The target was the galactose-6-phosphate isomerase subunit LacA from Spiroplasma.

Target sequence: MEKLLIYTKKDIDLKYLDFIKQGVVNNKFAFIYQNEVDFFSDMESLAKKIQNKEIDRIIVLDEFGSLPFMILSKFKKIVVAQISDYHSAKMTIKHNNSNVLSLGYKILAKENLLNIINSYLNSKFEAGRHMVRINMLENLLEEE

Starting minibinder sequence: SIEEELYEEGKEIAKRLGFYKEEEYDVDVDYDPKTRNAIIKVYAVDEYGNRRLVFALGFELEKN

The two are predicted to dock like this:
Amino acid sequence: MEKLLIYTKKDIDLKYLDFIKQGVVNNKFAFIYQNEVDFFSDMESLAKKIQNKEIDRIIVLDEFGSLPFMILSKFKKIVVAQISDYHSAKMTIKHNNSNVLSLGYKILAKENLLNIINSYLNSKFEAGRHMVRINMLENLLEEE
Amino acid sequence: SIEEELYEEGKEIAKRLGFYKEEEYDVDVDYDPKTRNAIIKVYAVDEYGNRRLVFALGFELEKN
Repeated sequence: MEKLLIYTKKDIDLKYLDFIKQGVVNNKFAFIYQNEVDFFSDMESLAKKIQNKEIDRIIVLDEFGSLPFMILSKFKKIVVAQISDYHSAKMTIKHNNSNVLSLGYKILAKENLLNIINSYLNSKFEAGRHMVRINMLENLLEEE
Repeated sequence: SIEEELYEEGKEIAKRLGFYKEEEYDVDVDYDPKTRNAIIKVYAVDEYGNRRLVFALGFELEKN
């Protein structure tokens, strides 16, 4: 069973958060909920938990999603996605290679944020497909 | 180039997000060879040419 940590900034509306917690249901994951203590220190701690394989995936609920994205994308072994818009009936992320998802509760309605989370949880983490493309890019780097 | 490959990946992501016409979206990529950090950003473009970030992916390219 994979471990998934949901980290939440302290200014989130509690009714919003309760809605998300009640709607996140997936028997493939053990969910761990963590609230902000010291945001920048917490980001480093979260990255280490991924790197040490203590946690398999992390979802960060931030005001806008951009700050956790910028910080966490710089750590080794982390592939972070930021999703800022979900209103498309055609939005499907079937091949998801991200182990961190950063979402903005000030820019996403709670129903849309929940739909993004559940879509993310139901997609397989396909590090292999993106890693194959990344390896091809590495070969091109040697030519340049 | 690495930037060209990242850009093509960004266009693939844009299609999966539902953007079918090139005037409806924009893709920016960044690659820092010192850190091997890669960023792909997809924007929605409105009728006035203003863009709004809808998706970003950030990662470090693994060494061989």

All structures and outcomes described here were predicted by computation, and none was measured.

The first variant carried Glu9Phe in the binder's first helix, where the glutamate had lain against target His130 and Arg133, forming a hydrogen bond with the former and a salt bridge with the latter. It came out far behind the starting design in the prediction. The binder could not be placed reliably on the target, possibly because a rigid aromatic ring fitted poorly against this polar patch.

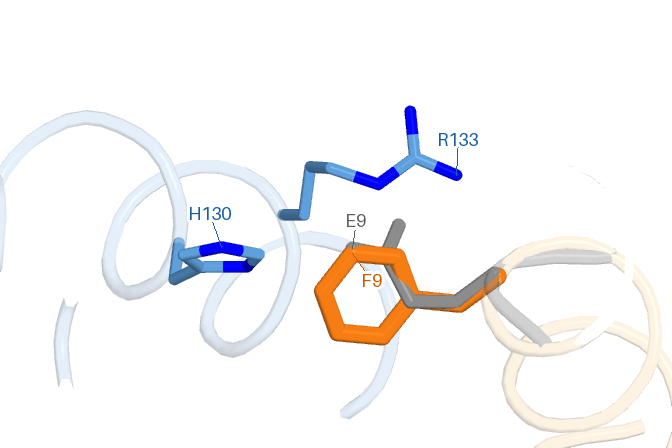
Glu9Phe is overlaid on the parent's pose, with the old side chain in gray, the new one in orange and target His130 and Arg133 in blue. Each close-up shows one of several predicted models, with close polar atoms joined by dashes; some don't hold up in repeat predictions, and the text doesn't count them.

Tyr20Gln and Ala56Phe were tried together. Binder Tyr20, in a loop, had made no consistent contact, whereas Ala56, in the third strand, had rested on target Phe69 and shared a backbone hydrogen bond with target Gln82. By the score, the variant was greatly inferior. No dependable complex emerged. A ring at position 56 may have crowded Phe69, although the two mutations were not separated.

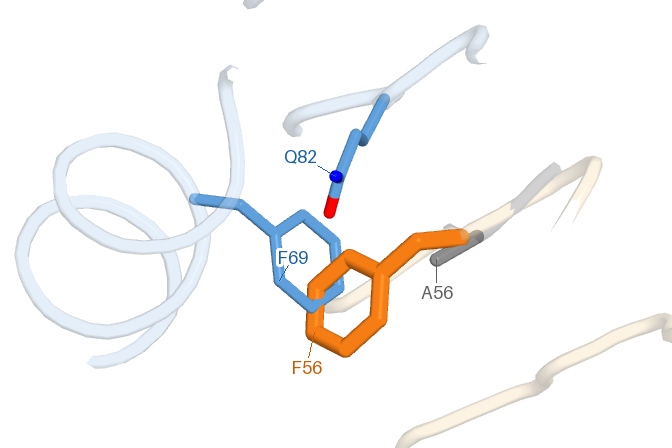
Ala56Phe is overlaid on the parent's pose beside target Phe69 and Gln82.

Arg16Asp was combined with Lys63Glu. From the binder helix, Arg16 had only grazed target Met91, Thr92 and His95, while loop residue Lys63 had no regular partner. This variant came out ahead and became the parent. Asp16 formed a salt bridge with target Arg129 and a hydrogen bond with target His130, and Glu63 remained unengaged. Removing a positive charge near basic target residues may have helped, but neither mutation could be credited alone.

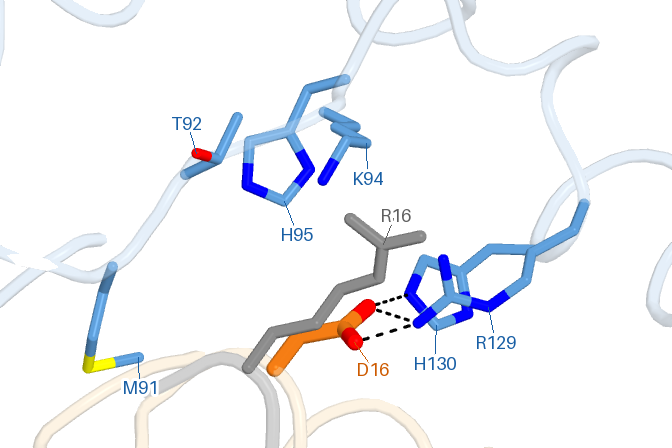
Arg16Asp is shown with target Met91, Thr92, Lys94, His95, Arg129 and His130.

Glu9Ile and Arg36Phe replaced the binder's partner for target His130 and Arg133, and a second-strand arginine that had brushed target Leu141. The prediction put the variant about level with the parent, which was retained. Ile9 still touched Arg133 but made no polar bonds, Phe36 settled against Leu141, and binder Asn37 gained a hydrogen bond to the backbone of target Ser73. Either these contacts offset the loss, or the glutamate's bonds contributed little.

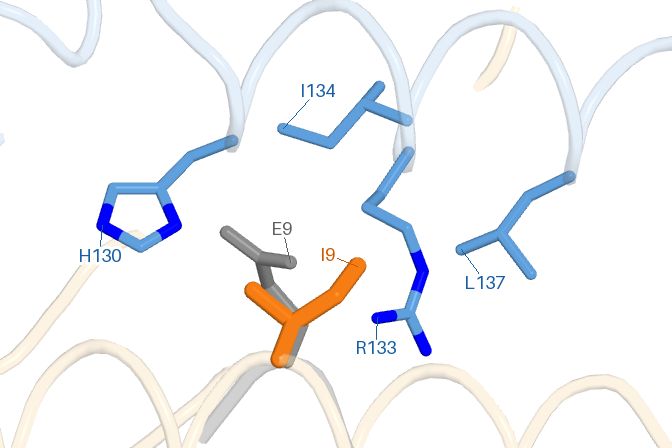
Glu9Ile is shown with target His130, Arg133, Ile134 and Leu137.

Ala56Val enlarged the binder residue that sat on target Phe69 and paired with the Gln82 backbone. The score was essentially unchanged, and the mutation was not kept. Valine preserved both interactions, but the binder shifted. Its Asp16 gained a backbone hydrogen bond with target Thr92, while its Ile2, Glu5 and Leu6 lost interactions with target Leu141, Arg133 and Leu137, respectively. The site apparently accepted a little extra bulk through repositioning.

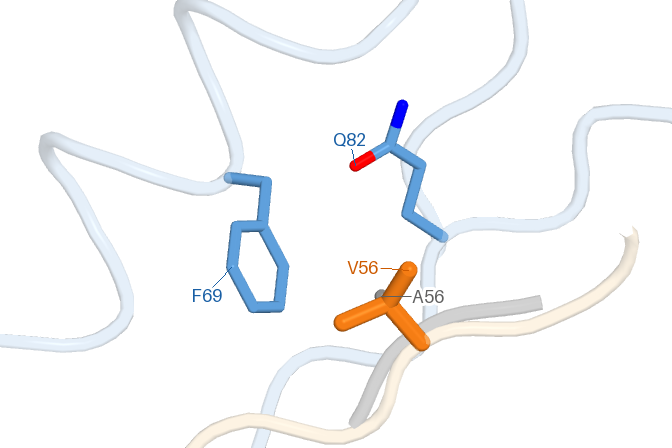
Ala56Val is shown with target Phe69 and Gln82.

Glu60Asp shortened a third-strand side chain that had skimmed target Ser73 through Lys76, as well as Ile78. The variant was neither superior nor inferior, so the parent stood. Asp60 made the same marginal contacts in a shifted complex. Binder Asn37 gained hydrogen bonds to target Ser73 and Lys74, whereas binder Glu9 lost target Arg133 and binder Leu6 lost target Leu137. With the charge conserved, these changes may have cancelled out.

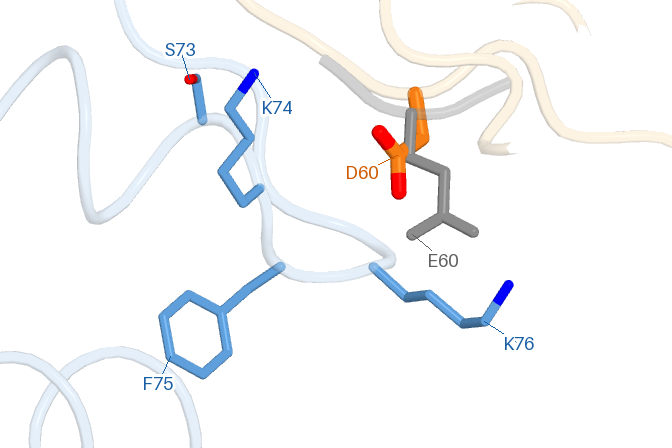
Glu60Asp is shown with target Ser73, Lys74, Phe75 and Lys76.

Arg36Lys exchanged one basic residue for another in the binder's second strand, where arginine had only slight contact with target Leu141. It roughly tied with the parent and was set aside. Lysine found no lasting partner, consistent with a peripheral role for this position.

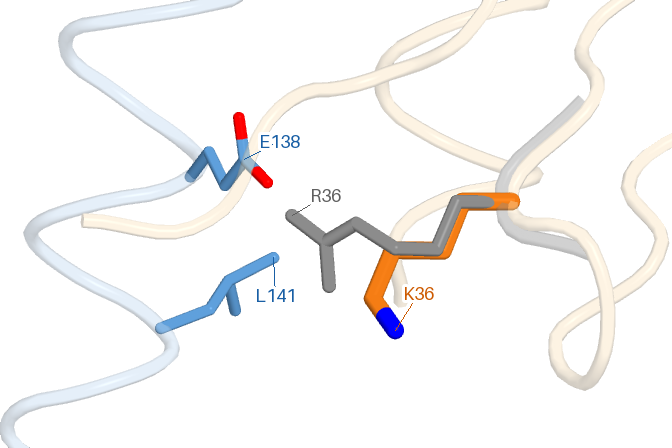
Arg36Lys is shown with target Glu138 and Leu141.

Asn37Tyr and Gly58Leu altered the binder's second and third strands. Asn37 had lightly touched target Ser73 and Lys74, and Gly58 had made a backbone hydrogen bond with target Val80. The pair fell far behind in the prediction, and no credible binding arrangement was found. Glycine has no side chain and permits close approach, so leucine may have obstructed the strand pairing, though the tyrosine could also have interfered.

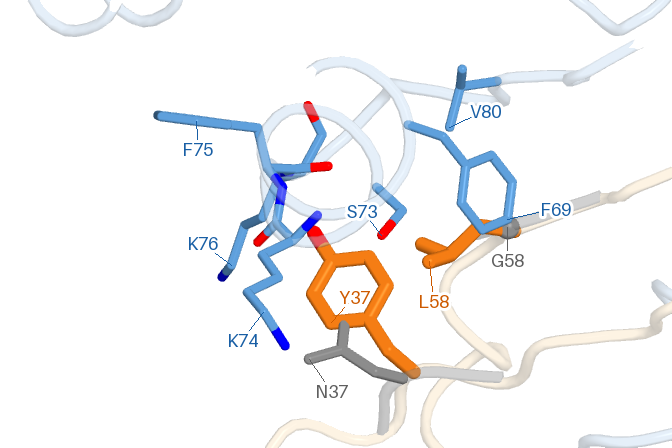
Gly58Leu and Asn37Tyr are overlaid on the parent's pose near target Phe69, Ser73, Lys74 and Val80.

Glu62Arg reversed the charge of a binder loop residue that had hydrogen-bonded to the backbone of target Lys77. The result was inferior by the score and was discarded. Arg62 lacked that bond and instead made a backbone hydrogen bond to target Glu138, while binder Leu17 gained contact with target Ser88. An arginine probably suited the target loop bearing Lys76 and Lys77 less well than an acidic hydrogen-bond acceptor did.

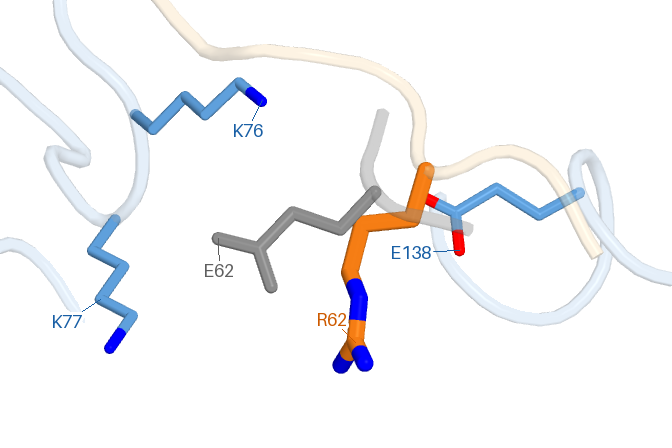
Glu62Arg is shown with target Lys76, Lys77 and Glu138.

Leu17Val and Phe55Gln changed two hydrophobic binder residues. Leu17, in the helix, had leaned on target Met91, and Phe55, in the third strand, had covered target Ala81, Ile83 and His95. Little separated this variant from the parent, and it was not adopted. Val17 only grazed target Lys90 and Met91, and Gln55 retained just Ile83. Binder Phe59 gained target Met131, but binder Leu6 and Glu9 lost target Leu137 and Arg133, respectively. The contacts did not explain why these losses were tolerated.

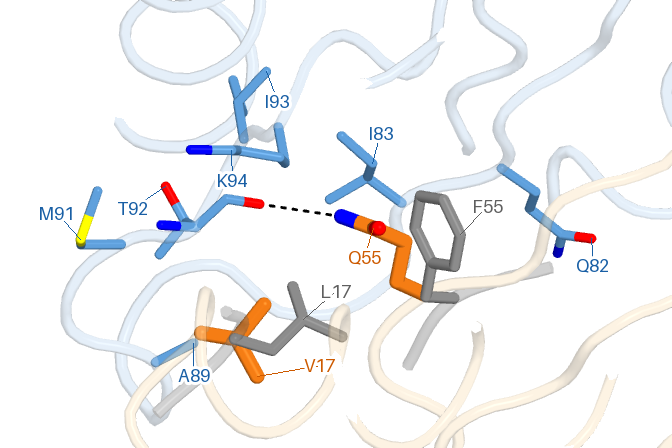
Phe55Gln and Leu17Val are shown with target residues including Gln82, Ile83, Met91 and Thr92.

Leu53Asp placed an acid in the binder's third strand, where leucine had made glancing contact with target Gln82, Ser84 and Asp85. The variant was superior by the score and was carried forward. Asp53 scarcely reached Ser84 and Asp85. Elsewhere, binder Leu6 and Leu61 lost contact with target Leu137, and binder Asp16 lost its salt bridge to target Arg129. No new contact accounted for the gain, although a polar residue may have suited these polar surroundings better than leucine.

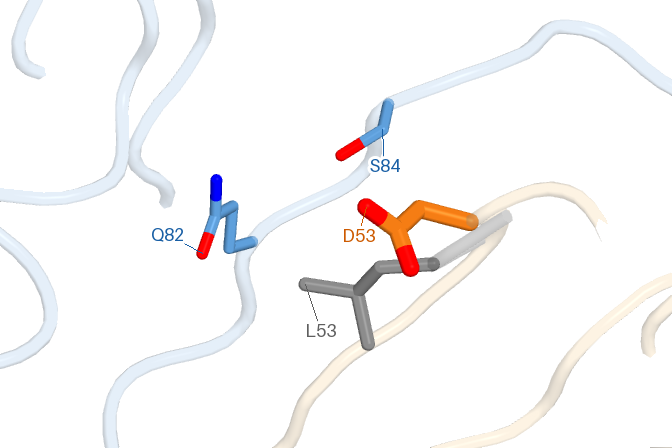
Leu53Asp is shown with target Gln82 and Ser84.

Glu60Arg replaced a binder glutamate that, in this parent, had formed a salt bridge with target Lys76. It came out ahead in the prediction and supplied the new parent. Arg60 lay against Lys76 without a salt bridge, and binder Ile2 lost contact with target Leu137. The long arginine side chain may have offered useful packing, but the contacts gave no clear reason for a benefit beside another positive charge.

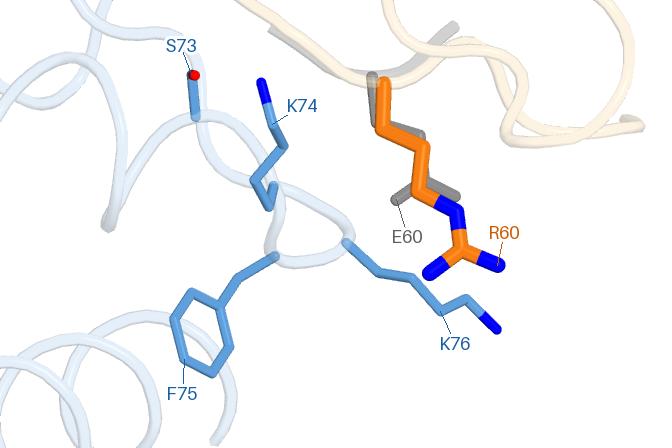
Glu60Arg is shown with target Ser73, Lys74, Phe75 and Lys76.

Val54Asp and Gly58Ile both lay in the binder's third strand, at positions whose backbones had paired with target Ser84 and Val80, respectively. This variant was far inferior to the parent and yielded no trustworthy model of the complex. Branched isoleucine may have lacked room, and Asp54 may have been repelled by target Asp85; either could have unsettled the pairing.

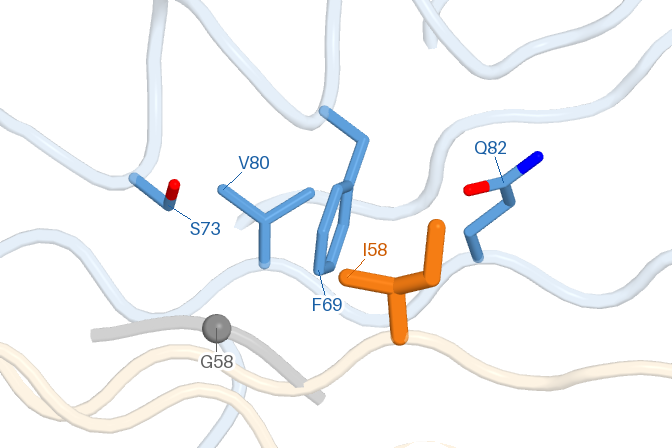
Gly58Ile is overlaid on the parent's pose among target Phe69, Ser73, Val80 and Gln82.

Gly58Asn was paired with Glu62Tyr. Binder Gly58 had bonded to the backbone of target Val80, and Glu62 had made hydrogen bonds with target Lys77 and Glu138. The prediction left the variant far behind. Asn58 kept the backbone bond, touched target Phe69 and hydrogen-bonded to target Ser73, while Tyr62 merely rested on Glu138. Binder Leu6 gained target Ile134, but binder Ile2, Asn37 and Ile39 lost target Leu141, Lys74 and Phe69, respectively. A side chain at 58 may have displaced the neighboring strand from the target, though the bonds lost at 62 could also have mattered.

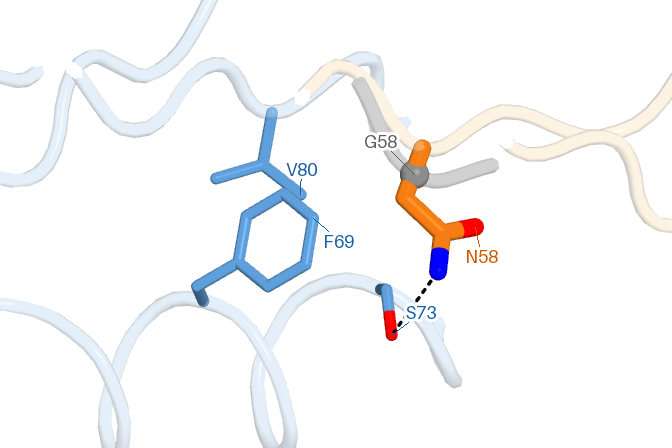
Gly58Asn is shown with target Phe69, Ser73 and Val80.

Glu9Arg and Asp53Ser replaced two binder acids, of which the first had engaged target His130 and Arg133 and the second had bordered target Ser84 and Asp85. The variant was comparable to the parent by the score and was not retained. Arg9 made no persistent contact, Ser53 stayed marginal, and binder Ile13 gained contact with target Asn96. This suggested that neither acid was essential, and that a flexible arginine could turn away where phenylalanine could not.

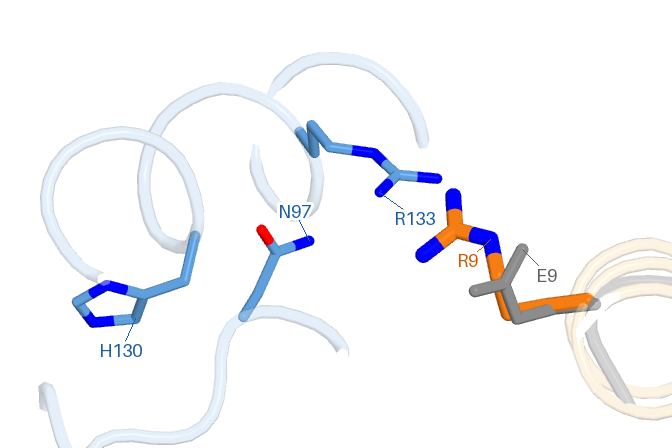
Glu9Arg is shown with target Asn97, His130 and Arg133.

Asp16Gln neutralized a binder helix residue that by then had a backbone hydrogen bond with target Thr92, plus packing and a salt bridge with target Lys94. The prediction hardly changed, and the parent was kept. Gln16 only brushed target Lys90, Thr92 and His95, while binder Arg52 gained packing against target Asp85. The earlier improvement may therefore have owed more to removing Arg16, or to Lys63Glu, than to any particular aspartate bond.

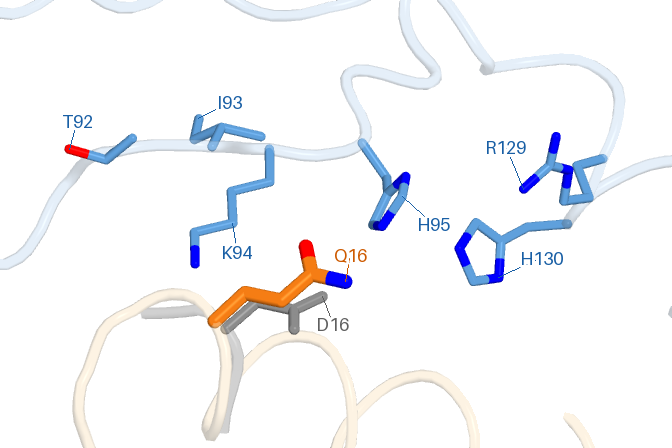
Asp16Gln is shown with target residues including Thr92, Lys94, His95 and Arg129.

The best design carried Arg16Asp, Leu53Asp, Glu60Arg and Lys63Glu. It was far superior to the starting design by the score, and its interface was predicted with confidence.

Final sequence: SIEEELYEEGKEIAKDLGFYKEEEYDVDVDYDPKTRNAIIKVYAVDEYGNRRDVFALGFRLEEN

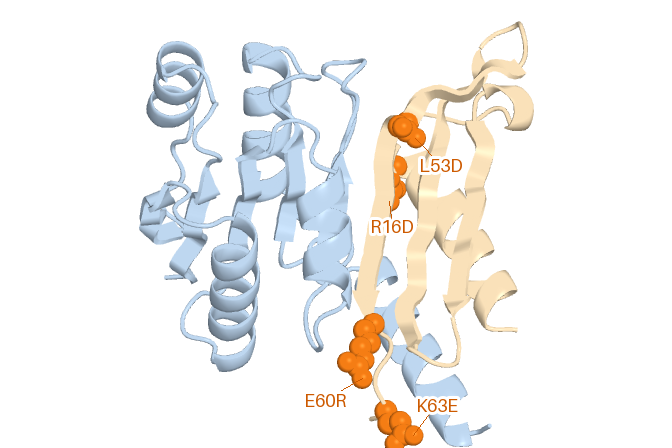
The final complex is shown with the target in pale blue, the binder in pale orange and the side chains that differ from the start as orange spheres.

Overall, the predictions favored a binder strand whose backbone paired, at Val54, Ala56 and Gly58, with target Ser84, Gln82 and Val80. Hydrophobic binder residues surrounded this pairing: Ile39 met target Phe69, Phe55 and Leu57 covered target Val79, Ala81 and Ile83, and Phe59 and Leu61 reached the target helix bearing Ile134, Leu137 and Leu141. The preferred binder had glycine at 58, a small residue such as alanine or valine at 56, a polar residue at 53, arginine at 60 and glutamate at 62. Aspartate and glutamine served similarly at 16, and the salt bridges at 9 and 16 appeared dispensable. The predictions disfavored phenylalanine at 9 and arginine at 62. They also disfavored variants with aspartate at 54, phenylalanine at 56 or any of the side chains tried at 58, although each of these was tested only alongside another mutation.